# Mutating an antibody against a 4Fe-4S ferredoxin-type protein

The target is a 4Fe-4S ferredoxin-type domain-containing protein, and the binder is an antibody Fv.

Target sequence: MTKIKHFRDKCIGCAYCVEIAPEFWKMNMEDGRCDLVGSARNRSWFELEIFQDEVERNRKVAAICPGKCIRIETK

Starting binder: VH: QVQLVQSGAEVKKPGASVKVSCKAFGYTFTDDAIHWVRQAPGQGLEWVGWILPILDLKRYAQKFQGRVTMTRDTSISTAYMELSRLRSDDTAVYYCARSEHDNFHDFDSWGQGTMVTVSS VL: DIQMTQSPSSVSASVGDRVTIACQASQYISDILNWYQQRPGKAPQLLIYKASNLQSGVPSRFSGSGSGTDFTLTINSLQPEDFATYYCQQGFGSVGTFGGGTKLEIK

Co-folded model of the target and the binder:
């Protein structure tokens, strides 16, 4: 089981995530931060379970994120 | 000392293409976005787009979609902007500008500008 | 697309004057608003970032304020080197839209 976790409050709104993985990430124009589409809120984190073939591009998103607000966890 | 050095002035005919270069010094080229901004004579600044070199990520202003291509060569710390199907109203000074990775939205270092003249 | 309206388009002032330049966004942009100075024949230079933060090396006579849609650059006690064109720029939505500019001329 692999999850994306997004600490949305630290997003600076660069939209790199949208350019890498537009099917997972959308810019929210109400506050200029990215949303993880289909995620569920767990306290301050937004979480989404993903398939194995979706892991690599979201690892790129996590690595480039200026706010360091995206994590990929496998359990 | 962050420095961006651009290629020299260009004169082109309508319908041609131009490729402007921007060589970066004094910082880690791959990690910071390069924005391109143009200024027609006597006019204001107009944003063209950005490129993030490490992943070749880019976003263009809608006005330039289909005519602009931004590329880079990380081995020589150089960004490029190519504009095709030139028209007389593409005559402008073209600037490159850097934004720090953690301060993406502001352009804290600018190149000297490249004049591109499009005339018949 | 977010449009940036800058006013006035030009202003004449004397050394020692206080000048205020306004910038209005067509929609909410938080505090993602920057100000630049451009001297004739030169590239722009960053003055203010995130609406109110002074860039390193910029004199304290420059200040910025605002949030949301309405923003202001103020120059206190104008100096001869301040006669230039000023631009606001928004970065909301990962774009870099500029205002039309304000030319500050010596009276």
């Amino acid at each position: 089981m692999t999850k994306i976790k997004h600490f949305r409050d630290k997003c600076i709104g660069c939209a790199y995530c949208v350019e890498i993985a537009p099917e997972f990430w959308k810019m929210n124009m109400e506050d200029g931060r990215c949303d993880l589409v289909g995620s569920a809120r767990n306290r301050s984190w937004f979480e989404l379970e993903i398939f194995q073939d979706e892991v690599e591009r979201n690892r790129k998103v996590a690595a480039i994120c200026p706010g360091k607000c995206i994590r990929i966890e496998t359990k | 000392q962050v420095q961006l050095v651009q290629s020299g002035a260009e004169v082109k005919k309508p319908g041609a293409s131009v490729k402007v270069s921007c060589k970066a010094f004094g910082y880690t080229f791959t990690d910071d976005a390069i924005h391109w901004v143009r200024q027609a004579p006597g006019q204001g600044l107009e944003w063209v787009g950005w490129i993030l070199p490490i992943l070749d990520l880019k976003r263009y202003a809608q006005k330039f979609q289909g005519r602009v291509t931004m590329t880079r060569d990380t081995s020589i710390s150089t960004a490029y902007m190519e504009l095709s199907r030139l028209r007389s109203d593409d005559t402008a000074v073209y600037y490159c500008a850097r934004s720090e990775h953690d301060n993406f939205h502001d352009f804290d270092s600018w190149g000297q500008g490249t004049m591109v003249t499009v005339s018949s | 697309d977010i449009q940036m309206t800058q006013s006035p388009s030009s202003v004449s002032a004397s050394v020692g004057d206080r000048v205020t330049i306004a910038c209005q966004a067509s929609q909410y942009i938080s505090d993602i608003l920057n100000w630049y100075q451009q001297r004739p024949g030169k590239a722009p230079q960053l003055l203010i970032y995130k609406a109110s933060n002074l860039q390193s090396g910029v004199p304290s006579r420059f200040s910025g304020s605002g949030s949301g849609t309405d923003f202001t650059l103020t120059i206190n006690s104008l100096q001869p080197e301040d006669f230039a064109t000023y631009y606001c720029q928004q970065g909301f939505g990962s774009v870099g839209t500029f205002g039309g500019g304000t030319k500050l001329e010596i009276k």

The site combines helical residues, including Tyr16, Glu19, Ile20 and Ile64, with loops around Cys14, Met29 and Pro66. Binder residues carry H: for the heavy chain or L: for the light chain, while target residues have no prefix. Numbering runs sequentially along each chain. No experiment stands behind these structures or outcomes; all are computed predictions.

## Trial 1: L:F92K

Does L:F92K raise, lower or preserve binding to the target? It raises predicted binding. In CDR-L3, L:Phe92 rests against Met29, Asp31 and Gly32. Lysine still lies along Met29 and Gly32 and adds hydrogen bonds to the backbone of Met29 and Glu30. A flexible chain with a positive tip plausibly suits this acidic loop. The variant becomes the parent sequence, the best design so far and the base for further mutations.

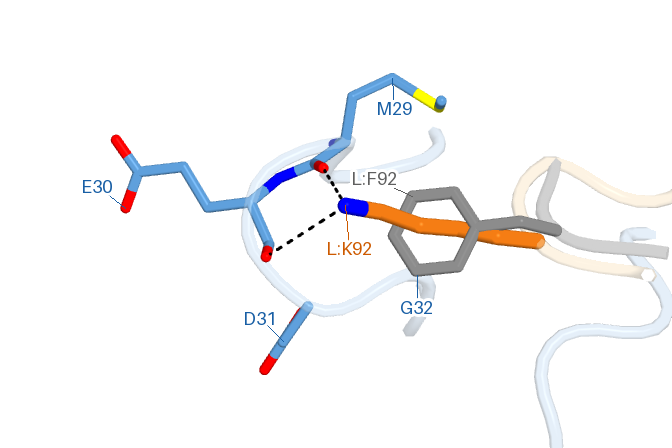
L:F92K beside Met29, Glu30, Asp31 and Gly32, with the old side chain gray, the new one orange and target residues blue. The close-ups each come from a single predicted structure, whose polar contacts are dashed; only those that persist from model to model count as bonds in the text.

## Trial 2: L:K92V

Would L:K92V make this binder worse or better? Far worse, the prediction says, and the antibody can no longer be placed reliably on the target. Short, branched valine may lack the reach that lets both lysine and phenylalanine meet the Met29 loop. Lysine stays.

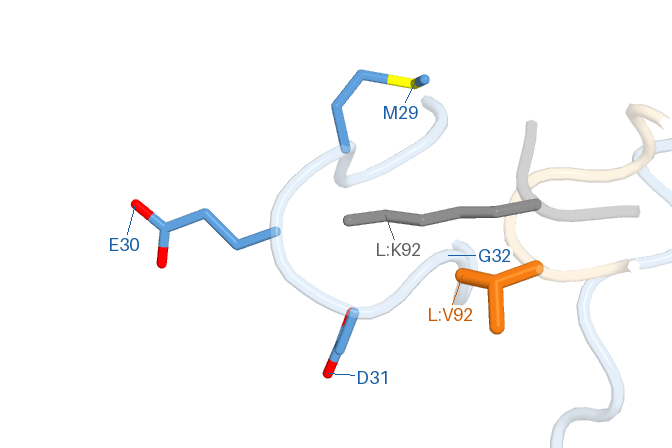
L:K92V with Met29, Glu30, Asp31 and Gly32.

## Trial 3: H:A33V + H:W50Q

If we swap in H:A33V + H:W50Q, does the binder hold on any differently? Yes, it is predicted to lose much of its hold. In the parent sequence, H:Trp50 of CDR-H2 lies against Tyr16 and Glu19, while H:Ala33 of CDR-H1 grazes Tyr16. No dependable complex emerges for the variant. Losing the broad aromatic ring is a plausible cause, though valine may contribute. Both are dropped.

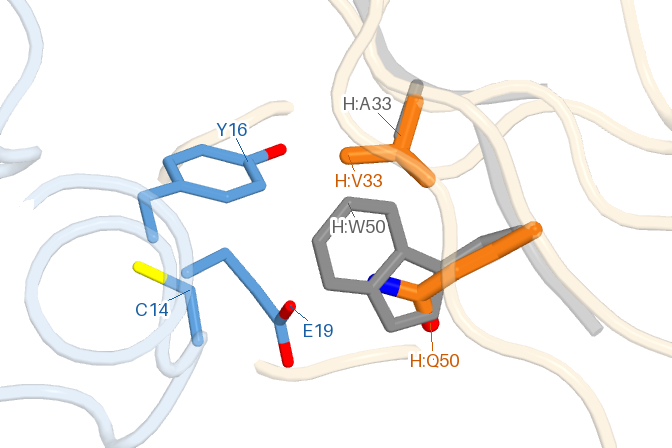
H:A33V + H:W50Q overlaid on the earlier pose, with Cys14, Tyr16 and Glu19.

## Trial 4: H:D102E + H:D106Y + L:N53T

What happens when the binder carries H:D102E + H:D106Y + L:N53T? Predicted binding improves. In CDR-H3, H:Asp102 skims Ile12, Pro66 and Gly67, and glutamate skims just Ile12 and Pro66. The other positions, in CDR-H3 and CDR-L2, make no lasting target contact before or after. Nearby H:His101 gains contact with Tyr16, suggesting an indirect effect on loop shape, but no single mutation can take the credit. All three join the parent sequence.

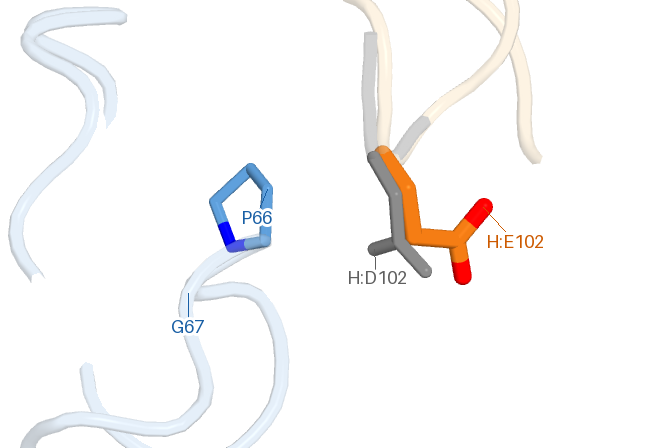
H:D102E beside Pro66 and Gly67.

## Trial 5: L:K92F

Consider the reversion L:K92F. Does it raise, lower or preserve binding? It roughly preserves computed binding. Phenylalanine gives up the backbone hydrogen bonds but covers Met29, Asp31 and Gly32, as lysine now does. In this background, covering the loop appears to be enough. The parent sequence keeps lysine.

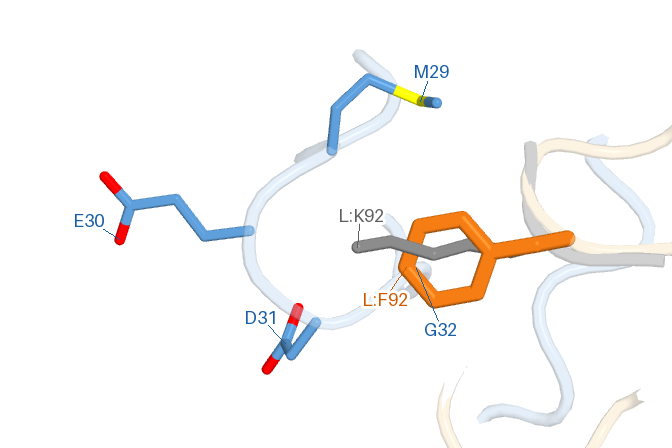
L:K92F with Met29, Glu30, Asp31 and Gly32.

## Trial 6: H:L55M

How does H:L55M change binding? It leaves predicted binding about as is. H:Leu55 in CDR-H2 leans on Ile64, and the longer methionine also reaches Ile20 and Lys60. Both offer a nonpolar surface, and the wider reach brings no clear benefit, so leucine stays.

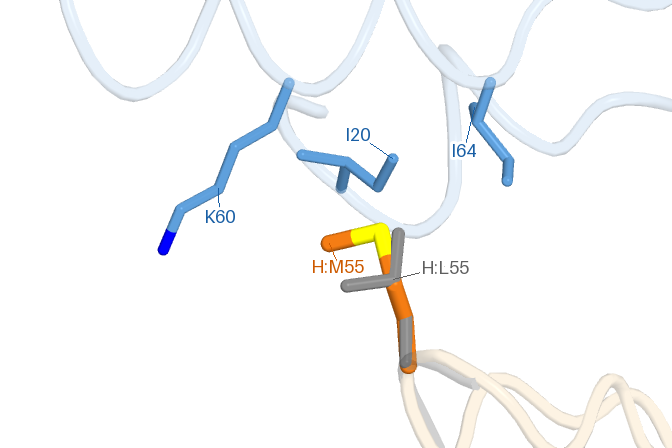
H:L55M with Ile20, Lys60 and Ile64.

## Trial 7: H:A33P

Does H:A33P raise, lower or preserve binding? It lowers modelled binding. Proline, like alanine, only brushes Tyr16. Elsewhere, L:Ser94 gains a backbone hydrogen bond with Gly13, while H:His101 stops resting against Tyr16 and L:Lys92 against Met29. Proline's rigid backbone may shift how this parent sequence sits on the target. The variant is set aside.

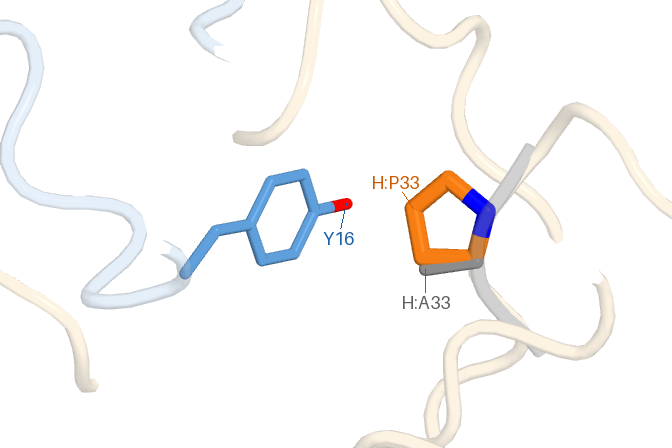
H:A33P beside Tyr16.

## Trial 8: L:V95L

Would L:V95L make the binder worse or better? Worse, by the prediction. Neither side chain at this CDR-L3 position has a persistent contact with the target, but L:Lys92 no longer nestles against Met29. The effect may travel through the loop's shape. Valine is retained.

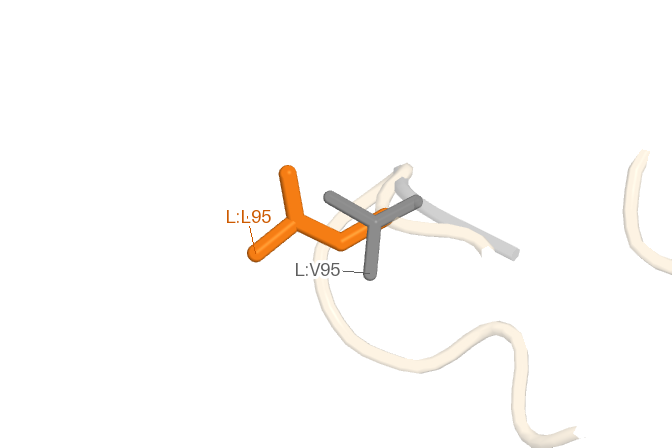
L:V95L, with no target residue close enough to draw.

## Trial 9: H:W50N + H:L52I + H:L57Y

If we swap in H:W50N + H:L52I + H:L57Y, does the grip change? Yes, the predicted grip weakens greatly. The original CDR-H2 residues all meet Tyr16, and between them they also cover Glu19, Ile20 and Ile64. The variant has no trustworthy bound arrangement. Reshaping this nonpolar cluster probably spoils its fit, though the individual effects cannot be separated. None is kept.

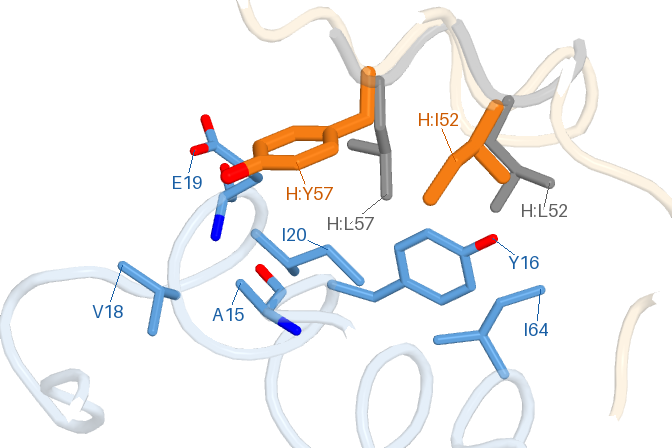
H:L52I + H:L57Y overlaid on the earlier pose, with Ala15, Tyr16, Val18, Glu19, Ile20 and Ile64.

## Trial 10: H:R59W

What happens to binding with H:R59W? It is expected to deteriorate sharply. H:Arg59 in CDR-H2 forms a salt bridge with Glu19. Tryptophan lies against Ala15, Val18 and Glu19 but cannot pair with the charge, and the close fits of H:Trp50 to Glu19 and L:Lys92 to Met29 also go. Added bulk seems a poor substitute for the ion pair. Arginine stays.

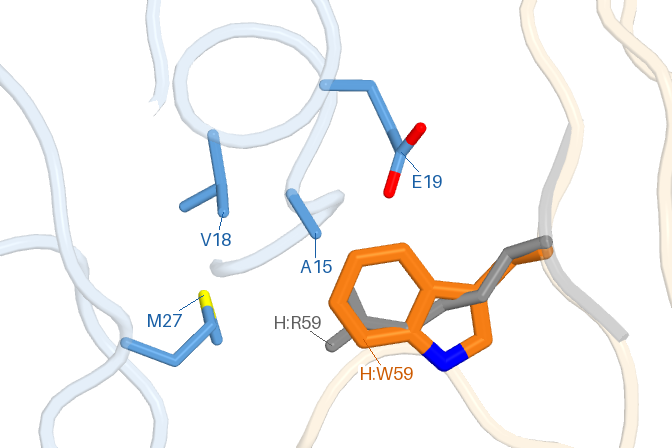
H:R59W with Ala15, Val18, Glu19 and Met27.

## Trial 11: H:W50F + H:L55M + H:F104M

Consider H:W50F + H:L55M + H:F104M. Does it raise, lower or preserve binding? It lowers predicted binding steeply, leaving the antibody's placement uncertain. H:L55M is about neutral alone, so suspicion falls on shrinking H:Trp50, which meets Tyr16 and Glu19, or removing the ring of H:Phe104, which meets Cys14 and Tyr16 from CDR-H3. Either could loosen the enclosure of Tyr16. The parent sequence stands.

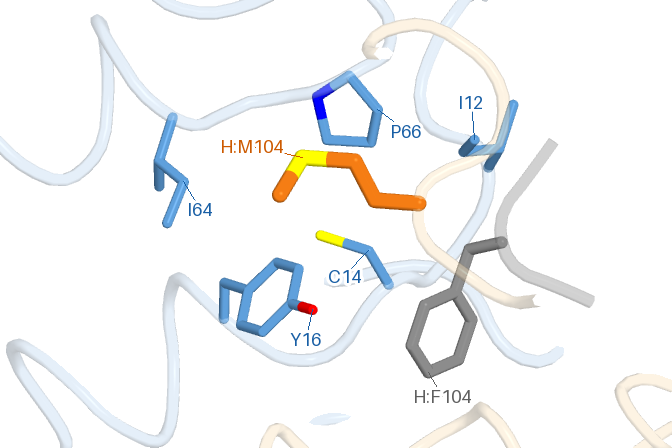
H:F104M with Ile12, Cys14, Tyr16, Ile64 and Pro66.

## Trial 12: H:I54L + H:K58L + L:S94T

Briefly, how does H:I54L + H:K58L + L:S94T change binding? It badly erodes computed binding. The CDR-H2 positions keep their glancing contacts with Ile64 and Glu19, respectively. In CDR-L3, L:Ser94 sits against Cys14 and Ala15 and hydrogen-bonds to the Cys14 backbone, whereas threonine meets Ala15 and Val18 without that bond.

New contacts from H:Arg59 to Glu19, H:Phe104 to Ala15 and H:His105 to the Gly13 backbone do not compensate. The lost serine bond is a reasonable suspect, but it is not tested alone. All three mutations are discarded.

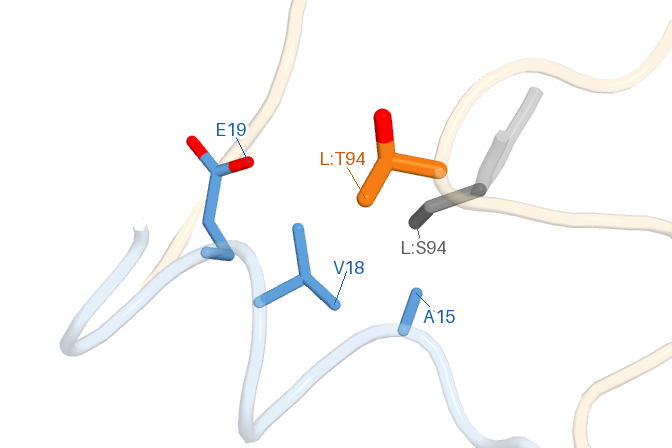
L:S94T with Ala15, Val18 and Glu19, the old binder overlaid on the new pose.

## Trial 13: L:K92F + L:V95L

Does L:K92F + L:V95L raise, lower or preserve binding? It approximately preserves predicted binding. Phenylalanine covers Met29, Asp31 and Gly32 without lysine's hydrogen bonds, L:Leu95 makes no sustained contact, and L:Ser94 loses touch with Ala15. The penalty of L:V95L alone is absent, perhaps because phenylalanine stays against Met29. The parent sequence is unchanged.

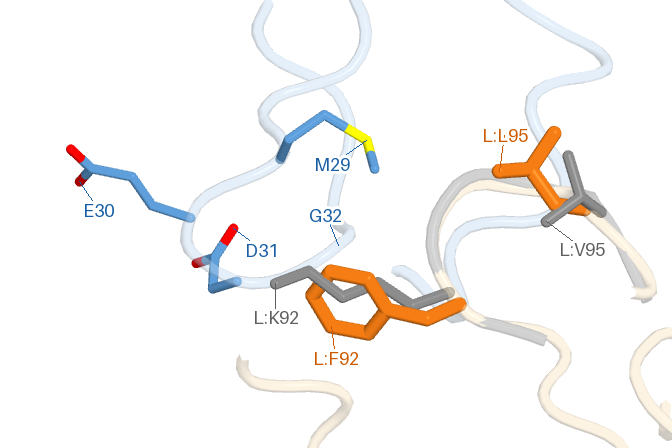
L:K92F + L:V95L with Met29, Glu30, Asp31 and Gly32.

## Trial 14: H:A33P + L:G91L

Would H:A33P + L:G91L make the binder worse or better? Better, according to the prediction. H:Pro33 grazes Tyr16 as alanine does, and neither L:Gly91 nor L:Leu91 in CDR-L3 holds a target contact. H:Trp50 parts from Glu19, H:His101 from Tyr16 and L:Ser94 from Ala15, so the contacts do not explain the gain.

Since proline alone does worse, leucine appears to help, by itself or in partnership with it. The pair enters the parent sequence.

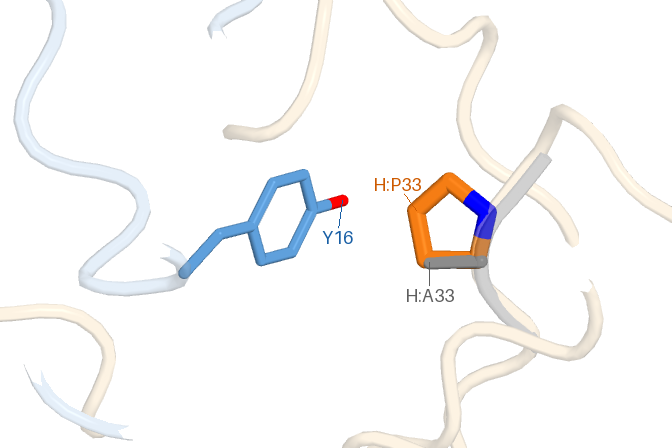
H:A33P next to Tyr16.

## Trial 15: H:L55I + H:E102A + L:G93N

If we swap in H:L55I + H:E102A + L:G93N, does the binder hold on differently? Yes, its modelled hold is far weaker, with no reliable complex to inspect. Beforehand, H:Leu55 rests on Ile20 and Ile64, H:Glu102 skims Ile12 and Pro66, and L:Gly93 in CDR-L3 brushes Gly13, Met27, Met29 and Gly32. There may be no room for a side chain at that glycine, though the other mutations could also matter. None carries forward.

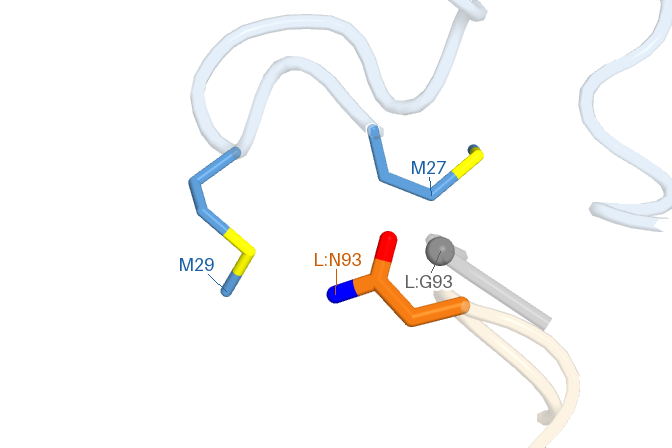
L:G93N beside Met27 and Met29.

## Trial 16: L:V95L

What happens when the current parent sequence carries L:V95L? Binding is expected to stay about level. Again, neither residue consistently touches the target, but this time L:Lys92 keeps its fit against Met29. The mutation's cost seems to depend on the surrounding sequence. Valine stays.

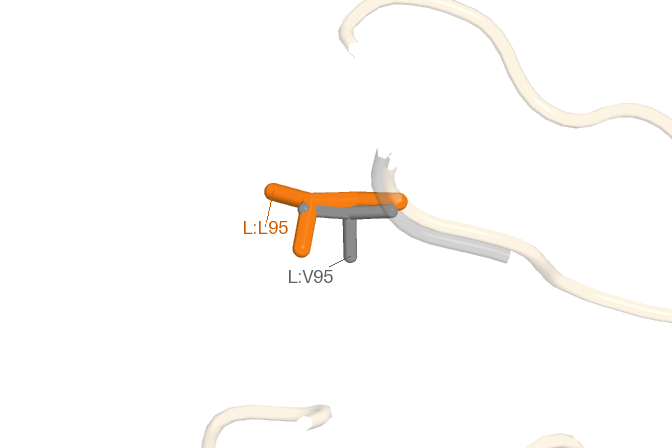
L:V95L, with no target residue near enough to show.

## Trial 17: H:W50F + H:L52H

Consider H:W50F + H:L52H. Does it raise, lower or preserve binding? It greatly lowers predicted binding, and the bound position becomes unclear. Both original residues press against Tyr16, with H:Leu52 also reaching Ile64. A smaller ring and a more polar neighbor probably match this patch poorly, though either could dominate. Both are rejected.

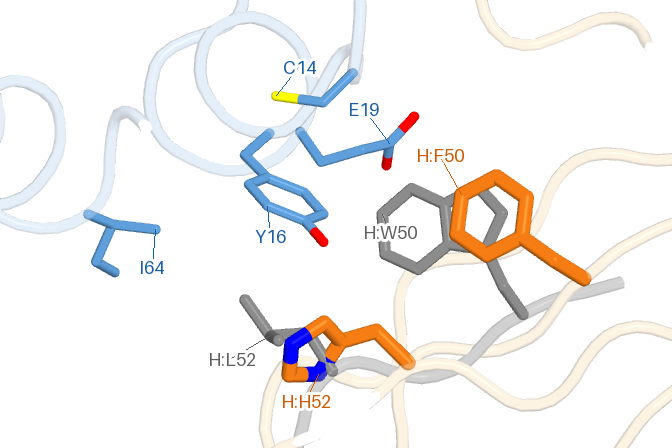
H:W50F + H:L52H with Cys14, Tyr16, Glu19 and Ile64.

## Trial 18: H:L57K + L:G93D

In short, how does H:L57K + L:G93D change binding? It severely erodes predicted binding, and no convincing complex results. Lysine puts a charge where H:Leu57 covers Tyr16, Glu19 and Ile20. Aspartate adds bulk and negative charge where L:Gly93 skirts the acidic Met29 loop. Either could be responsible, and neither is kept.

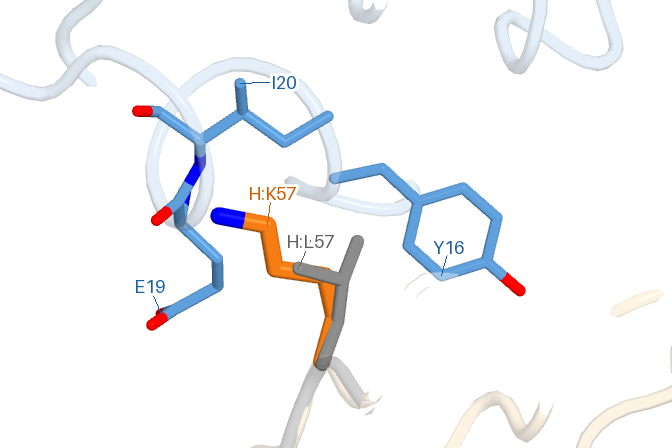
H:L57K overlaid on the earlier pose, with Tyr16, Glu19 and Ile20.

## The resulting design

The best design overall comes from trial 14 and carries H:A33P + H:D102E + H:D106Y + L:N53T + L:G91L + L:F92K. It is predicted to bind far better than the start, with moderate confidence in the modelled interface.

Final sequence: VH: QVQLVQSGAEVKKPGASVKVSCKAFGYTFTDDPIHWVRQAPGQGLEWVGWILPILDLKRYAQKFQGRVTMTRDTSISTAYMELSRLRSDDTAVYYCARSEHENFHYFDSWGQGTMVTVSS VL: DIQMTQSPSSVSASVGDRVTIACQASQYISDILNWYQQRPGKAPQLLIYKASTLQSGVPSRFSGSGSGTDFTLTINSLQPEDFATYYCQQLKGSVGTFGGGTKLEIK

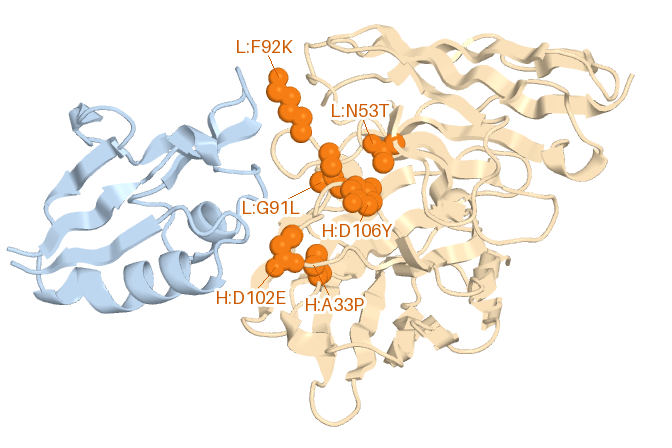
The whole final complex, with the target pale blue, the binder pale orange and side chains that differ from the start as orange spheres.

## What this target wants from a binder

The predictions favor aromatic and nonpolar side chains around Tyr16, Ile20 and Ile64, supplied by H:Trp50, H:Leu52, H:Leu55, H:Leu57 and H:Phe104. Beside that patch, they favor a positive partner for Glu19 in H:Arg59.

Polar side chains meet the target's backbone in the model: H:His101 at Ile64, H:His105 at Ile12 and L:Ser94 at Cys14. The Met29 loop suits a long side chain at L:92, where lysine leads at first and phenylalanine matches it in a later background. Some gains come from combined mutations with little direct contact, so such positions are worth testing together.

The clearest things to avoid are valine at L:92 and tryptophan at H:59, each predicted to be very costly alone. Every variant that replaces H:Trp50, H:Leu52, H:Leu57 or L:Gly93 also fares far worse, although always alongside other mutations. On that evidence, the predictions favor keeping the cluster around Tyr16 intact and leaving L:93 as glycine.